The target was a carrier domain-containing protein from Lactobacillaceae.

Target sequence: MMNHTLDFLKNKLLDLGIEEEEIQENSTLAELMLDSTEKVDITLAIKEEFGVTVSLDDDNLTLLKLAKIIDGGQKNE

Starting minibinder sequence: QKKKRKELRKAYRPETRRKLFLRLYDIVEEKINNFKSGGDDDDDDDDDDDDDDIIKLLKKLRNLFRKIYDKMEEYLDSDEFSDFLTFLARILIN

The predicted pose of the binder on its target:
Amino acid sequence: MMNHTLDFLKNKLLDLGIEEEEIQENSTLAELMLDSTEKVDITLAIKEEFGVTVSLDDDNLTLLKLAKIIDGGQKNE
Amino acid sequence: QKKKRKELRKAYRPETRRKLFLRLYDIVEEKINNFKSGGDDDDDDDDDDDDDDIIKLLKKLRNLFRKIYDKMEEYLDSDEFSDFLTFLARILIN
């Protein structure tokens, strides 16, 4: 089933002008060609939505792995 | 196709940077207001010697944002502005 966190990341990437065909669970941050301000914008969006601060400096992260990091840091309420 | 996608992304990046600038400015205002425990203080020129060093830094950043705001549109596509936003974001997010 589609994870809410993955769906959030996909929608955010679409807002940055990344085409839907490029956005897959195994897409790396490097493959999405994110610049530093785009990474910061995503970091802020994650903090606002999930209450966690994550680093996007590792360009080898996949969207799936990023989603797992976010889910692991999220508070249970 | 990759070259065309890169050119399309260039059209989106100025808007992303504008939104980020404004969001970071809002974060600075939020931190100043939260430090004062919800005081209803709209006086932007207040420089109190009893202020914590962090508050003094935040007030200086607020003034810097205000000075840059008038010229922001000219610099949205510059590497210098991108570096500035990235630097400030790392300070403000953590």

All structures and binding effects described here were computed, not measured.

## Design 1: L24F+T86V+N94Q

The binder replacements L24F+T86V+N94Q were predicted to boost binding over the starting design and became the reference. In helix 1, L24 had only grazed target L44, whereas the larger F24 packed against target V40. In helix 3, V86 kept the contact with target S36, while terminal Q94 hardly reached the target. Binder R17 gained a hydrogen bond to target T37, and binder R90 lost its salt bridge to target D57. Added hydrophobic packing may explain the gain, but no replacement was isolated.

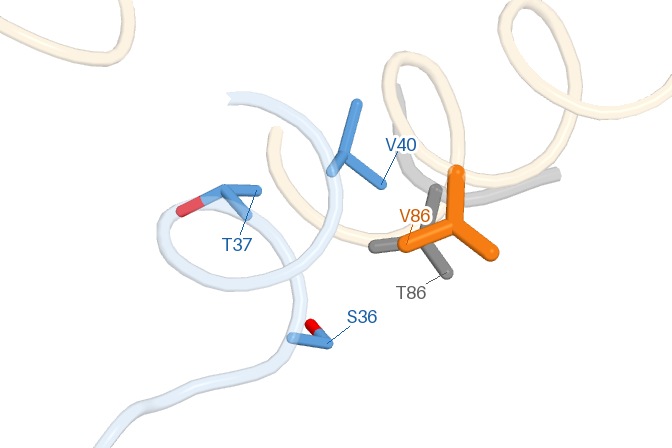
T86V near target S36, T37 and V40, with the old side chain gray, the new one orange and target residues blue. Throughout, dashed lines are the polar contacts of just the one model drawn; the text goes by what most predictions agree on, which may be fewer bonds.

## Design 2: R9K+R13A+Q94H

R9K+R13A+Q94H gave a poorer predicted binder and was dropped. In helix 1, K9 preserved the salt bridge to target E38 but lost packing against target G17 and I18. A13 gave up all of arginine's contacts, including salt bridges to target D35 and E38. H94 remained peripheral, so the lost arginine contacts were the likelier cause.

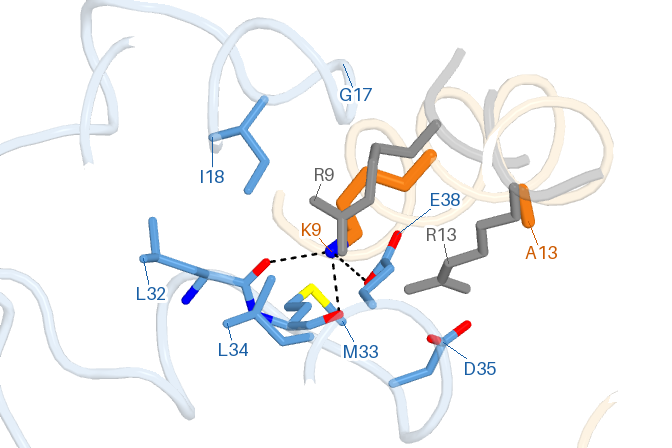
R9K+R13A near target G17, I18, M33, D35 and E38.

## Design 3: S82I

S82I alone was predicted to be beneficial and joined the reference. This helix 3 position traded a hydrogen bond to target S36 for packing against target T37, and binder V86 loosened its contact with target S36. Covering threonine, which offers a methyl group, with a branched hydrophobic side chain was apparently worth more than the polar bond.

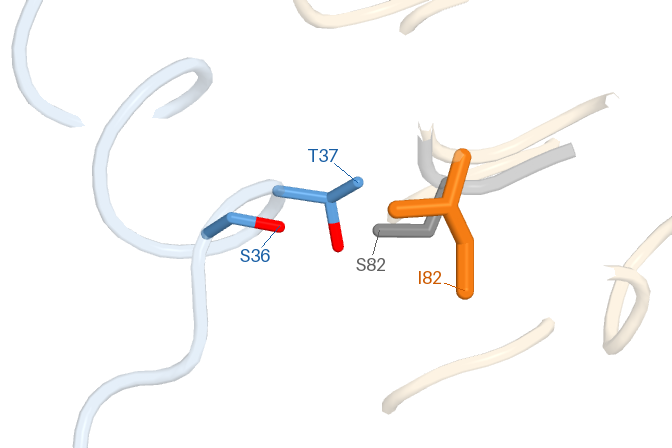
S82I beside target S36 and T37.

## Design 4: L20Y+I27E+V86T

Predicted binding was much weaker with L20Y+I27E+V86T, and the reference stood. No reliable complex emerged, leaving only the old contacts to interpret. In helix 1, L20 had lain against target T37, V40 and D41, and I27 against target L44. Tyrosine may have crowded the first site, while glutamate would have put a charge against a hydrophobic surface.

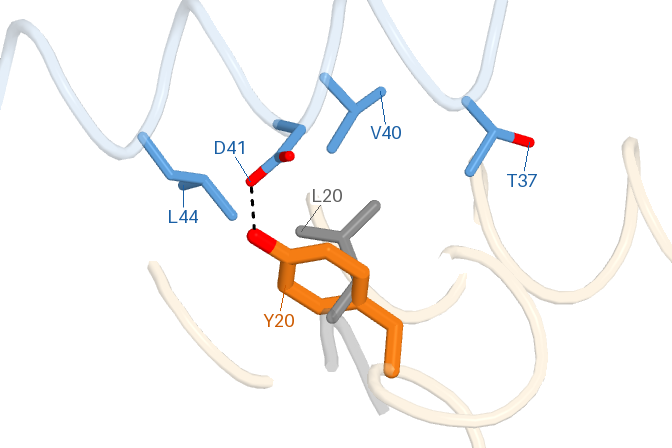
L20Y with target T37, V40, D41 and L44.

## Design 5: I93T

I93T, in the binder's C-terminal loop, was predicted to diminish binding and was not kept. Isoleucine had packed against target T43, L44 and K47. Of these, threonine packed only against L44, although its backbone hydrogen-bonded to K47. The smaller, more polar side chain probably covered this patch less well.

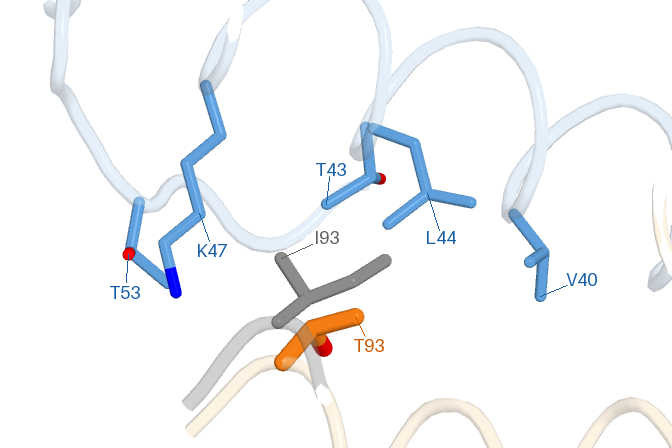
I93T facing target T43, L44 and K47.

## Design 6: K3S+Y12R+Y69E

K3S+Y12R+Y69E was predicted to be neutral, leaving the reference unchanged. Binder positions 3 and 69 had no stable target contact before or after. In helix 1, Y12 had covered target D15, L16 and G17. R12 kept the L16 contact and hydrogen-bonded to the D15 backbone, perhaps an even exchange.

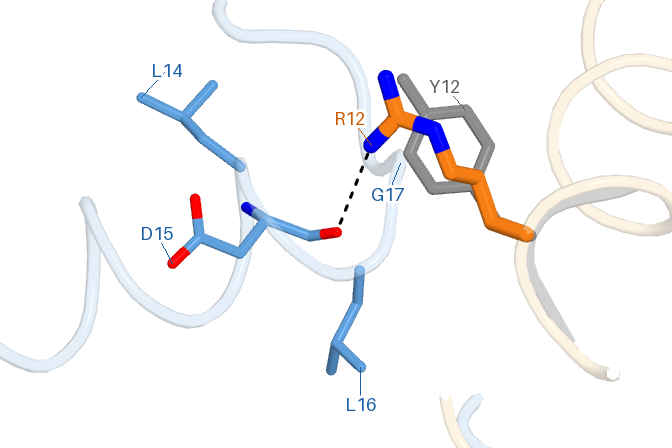
Y12R beside target D15, L16 and G17.

## Design 7: K6D+K19R+A89G

K6D+K19R+A89G made a better predicted binder, and all three replacements entered the reference. In helix 1, K19 had lacked a stable partner, whereas R19 formed a salt bridge with target D41, despite lying near the positive target K12. Binder D6 only brushed target M33. In helix 3, G89 lost most of alanine's contact with target V40, while V86 regained packing against target S36. The new salt bridge was a plausible contributor, though it was never tested alone.

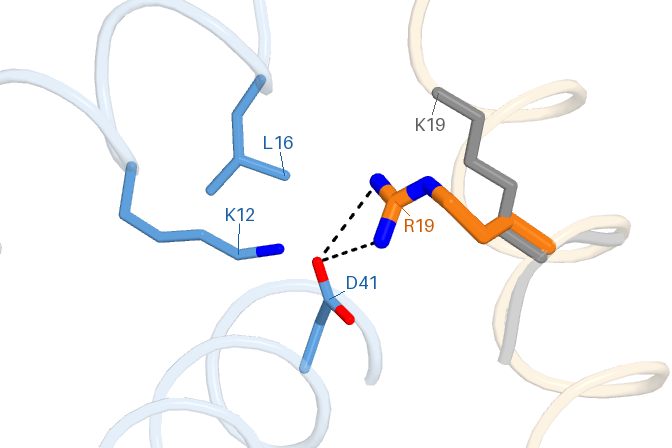
K19R with target K12, L16 and D41.

## Design 8: L8A+R17D+L20M

L8A+R17D+L20M was predicted to be strongly deleterious and was discarded. The binder could not be placed with confidence. Its R17 had formed a salt bridge with target D35, so aspartate probably turned attraction into repulsion. Changing binder L20 may also have disturbed packing against target V40 and D41, whereas binder L8 had been marginal.

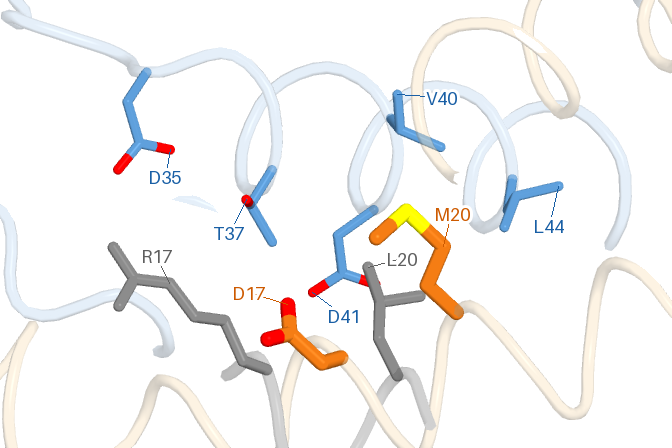
R17D+L20M near target D35, T37, V40 and D41.

## Design 9: L8E+R13E+L85T

With L8E+R13E+L85T, predicted binding was far weaker, so the reference stayed. Binder E13 placed a negative charge beside target D35 and E38, arginine's former partners. Binder R5 shifted to those acids and abandoned target E22. In helix 3, T85 made only faint contact with target T37, where leucine had packed, and binder E8 had no stable partner. Charge repulsion was the most evident liability.

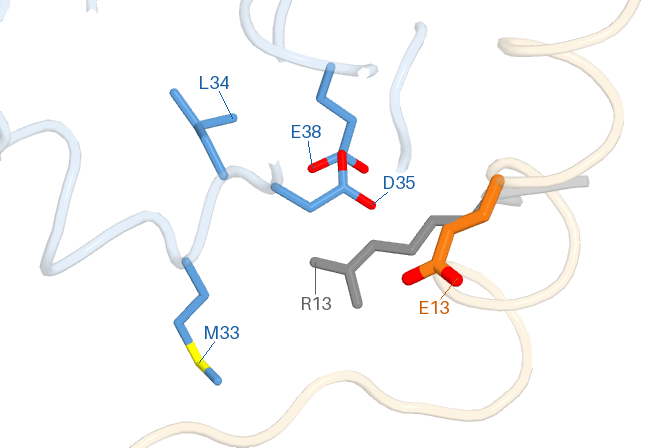
R13E beside target M33, D35 and E38.

## Design 10: I93E

The single replacement I93E was predicted to diminish binding sharply and was rejected. Packing against target T43, L44 and K47 gave way to glancing contacts with K47 and T53. Glutamate formed no salt bridge with that lysine, suggesting that this site valued nonpolar coverage over a complementary charge.

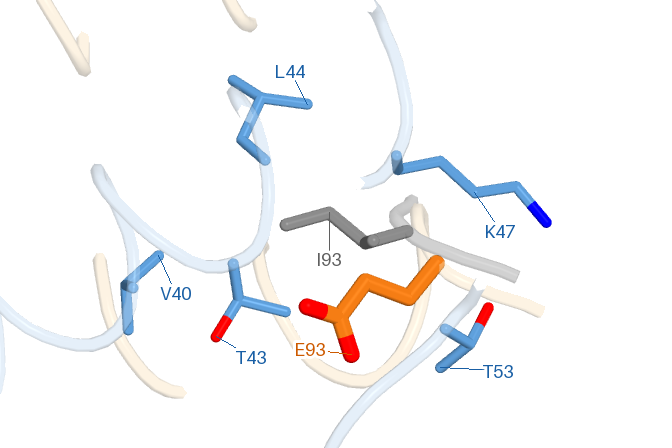
I93E with target T43, L44, K47 and T53.

## Design 11: D26E+D79P+I91V

D26E+D79P+I91V left predicted binding about the same and was not adopted. Position 26 in helix 1 and positions 79 and 91 in helix 3 had no lasting target contact in either form, consistent with the neutral result.

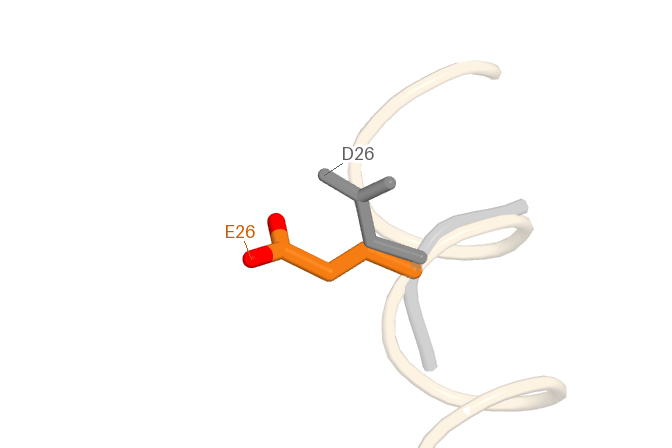
D26E, with no target residue close enough to draw.

## Design 12: L8V+R23L+L85M

L8V+R23L+L85M was a much poorer predicted binder and was set aside. In helix 1, L23 still packed against target L44 but could not reproduce arginine's salt bridge to target E48. Binder M85 lost leucine's close contact with target T37, while binder V8 stayed marginal. Either loss could have mattered, and a restored hydrogen bond from binder R17 to target T37 did not compensate.

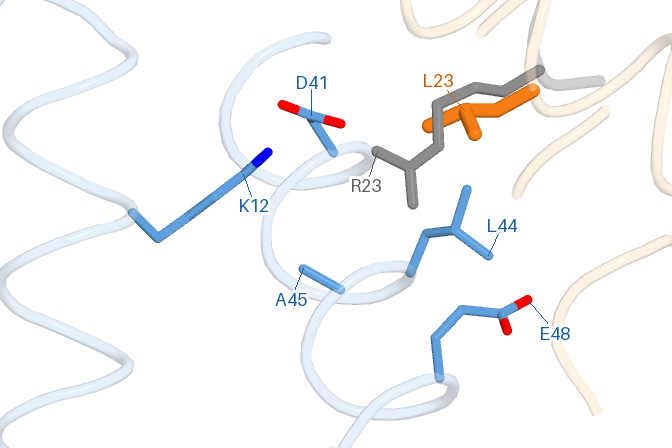
R23L near target L44 and E48.

## Design 13: R5H+R13K+R17Q

R5H+R13K+R17Q was predicted to be highly deleterious, and the reference was retained. No dependable pose was found. The three binder arginines had formed salt bridges with target E22, D35 and E38. Histidine and glutamine would have removed much of that positive charge, and lysine offers fewer hydrogen-bond donors than arginine, but their separate effects remained unknown.

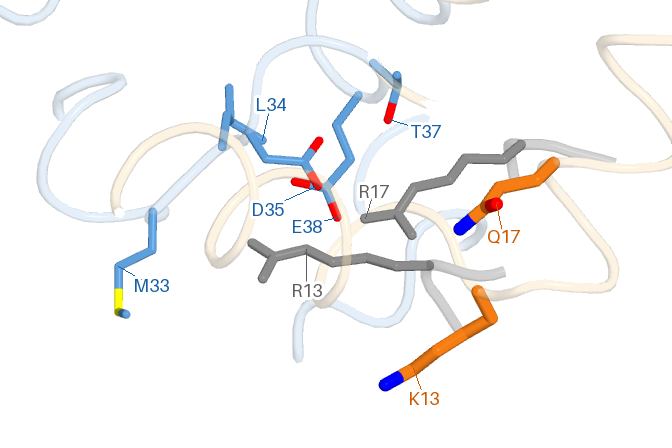
R13K+R17Q laid onto the reference pose near target M33, D35, T37 and E38.

## Design 14: R5N+R23K+I93D

Predicted binding became far weaker with R5N+R23K+I93D, which was dropped. The complex was too uncertain to read. Aspartate at binder position 93 probably suited target T43 and L44 as poorly as glutamate had. The other replacements also put the salt bridges to target E22 and E48 at risk.

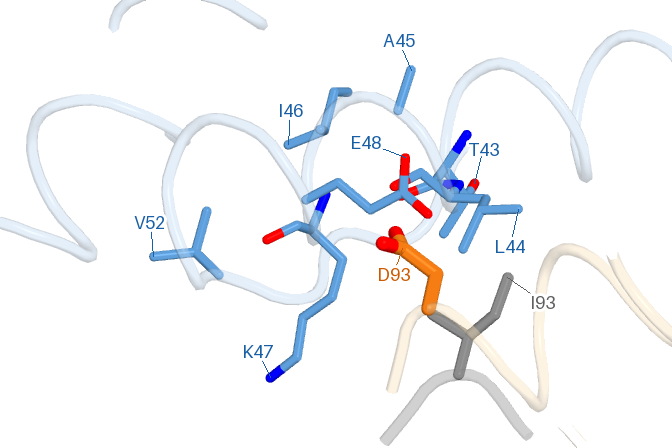
I93D laid onto the reference pose near target T43, L44, K47 and E48.

## Design 15: D46E

D46E was predicted to be neutral, and the reference kept aspartate. This binder loop position made no stable target contact with either acid, so the extra methylene group presumably had little to affect.

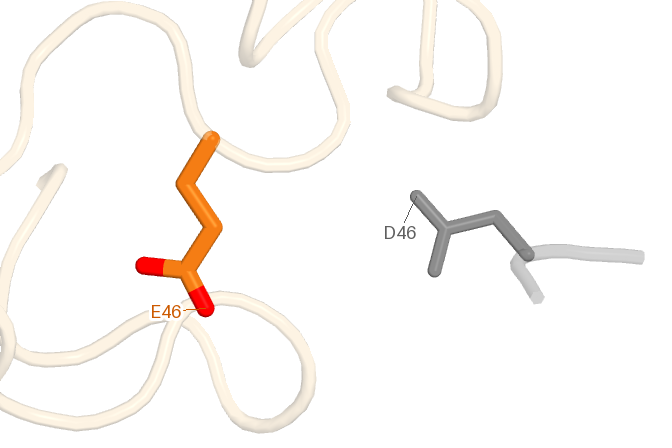
D46E, with the old binder laid onto the new pose and no target residue close enough to draw.

## Design 16: Y12F+I82H+Q94N

Y12F+I82H+Q94N yielded a poorer predicted binder and was not carried forward. Lacking the hydroxyl, binder F12 kept target L16 and G17 but lost D15. Binder H82 exchanged packing against target T37 for a hydrogen bond to it and packing against target S36. Binder N94 preserved a backbone hydrogen bond to target K47. The result echoed the earlier preference for isoleucine over serine at binder position 82, although Y12F could also have contributed.

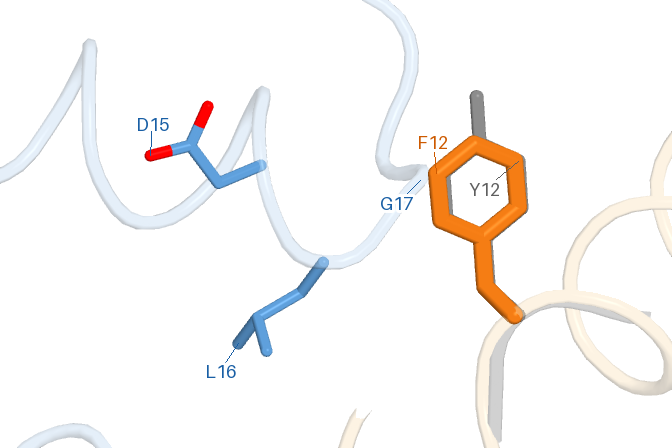
Y12F beside target D15, L16 and G17.

## Design 17: L20R+F24L+V86I

L20R+F24L+V86I was predicted to diminish binding greatly and was discarded. No trustworthy arrangement emerged. Binder L20 and F24 had both covered target V40, so adding a charge and removing the ring may have disrupted that packing, even with target D41 nearby for arginine. The effect of a larger binder residue 86 beside target S36 was unresolved.

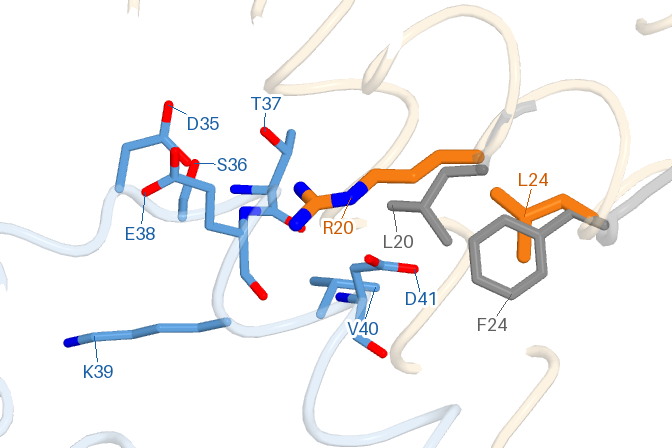
L20R+F24L laid onto the reference pose near target T37, V40 and D41.

## Design 18: R5N+L85Y+I93Y

R5N+L85Y+I93Y was a far poorer predicted binder, leaving the reference in place. Its position on the target was uncertain. Tyrosines may have been too bulky where binder L85 had met target T37 and binder I93 had met target T43, L44 and K47. Binder N5 also lacked the charge for a salt bridge to target E22.

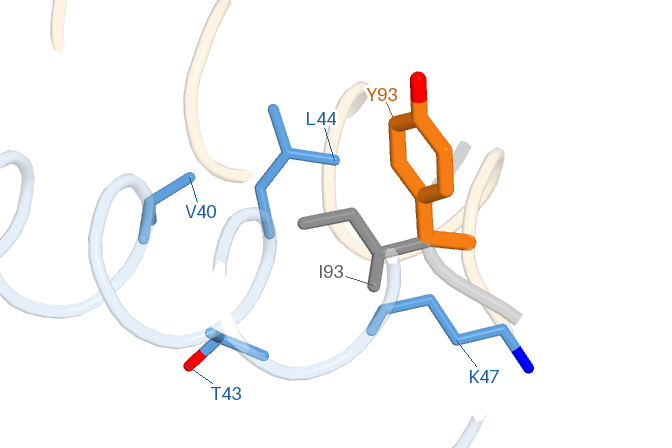
I93Y laid onto the reference pose near target V40, T43, L44 and K47.

## Design 19: R9D+Y12F+I93V

R9D+Y12F+I93V was predicted to be deleterious and was not kept. Binder D9 lost arginine's salt bridge to target E38, hydrogen bonds to the target L32 and M33 backbone, and packing against target I18. Binder R5 also let go of target E22, and binder F12 again lost target D15. Binder V93 retained isoleucine's packing partners, pointing to helix 1 as the likelier source of the decline.

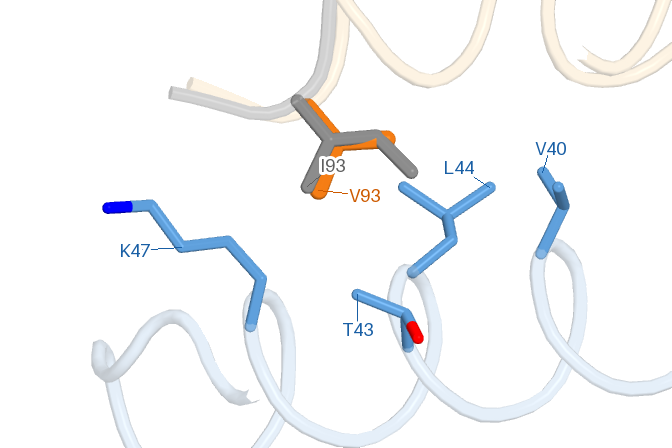
I93V facing target T43, L44 and K47.

## The best design

Design 7 was the best overall, carrying K6D+K19R+L24F+S82I+T86V+A89G+N94Q. Its predicted binding was far stronger than the starting design's, and its interface was modelled with confidence.

Final sequence: QKKKRDELRKAYRPETRRRLFLRFYDIVEEKINNFKSGGDDDDDDDDDDDDDDIIKLLKKLRNLFRKIYDKMEEYLDSDEFIDFLVFLGRILIQ

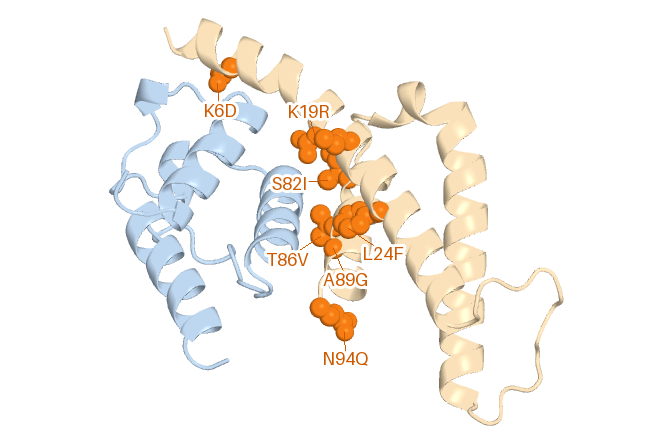
The whole final complex, with the target pale blue, the binder pale orange and side chains that differ from the start as orange spheres.

## What the target wants from a binder

The predictions favored arginines along helix 1 facing the target's acids: binder R5 with target E22, R9 with E38, R13 with D35 and E38, R17 with D35, R19 with D41, and R23 with E48. Binder R9 and R13 also hydrogen-bonded to the backbone of a target loop. Support for each arginine came from combined replacements, so their individual importance remained uncertain.

Against the target helix spanning S36 to K47, the predictions favored hydrophobic side chains: binder L20 and F24 on target V40, I27 on L44, I82 and L85 on T37, V86 on S36, and I93 on T43, L44 and K47. Single replacements gave the clearest evidence, supporting isoleucine at binder positions 82 and 93. Binder Y12 and T16 covered target L16, with arginine apparently tolerated at position 12.

The predictions argued against removing the interface arginines, placing acids opposite target D35 and E38, or making binder position 93 polar or acidic. Designs with tyrosine at binder position 20, or at 85 and 93, also fared badly, as did every design that replaced L20. Changes confined to positions without target contact left predicted binding essentially unchanged.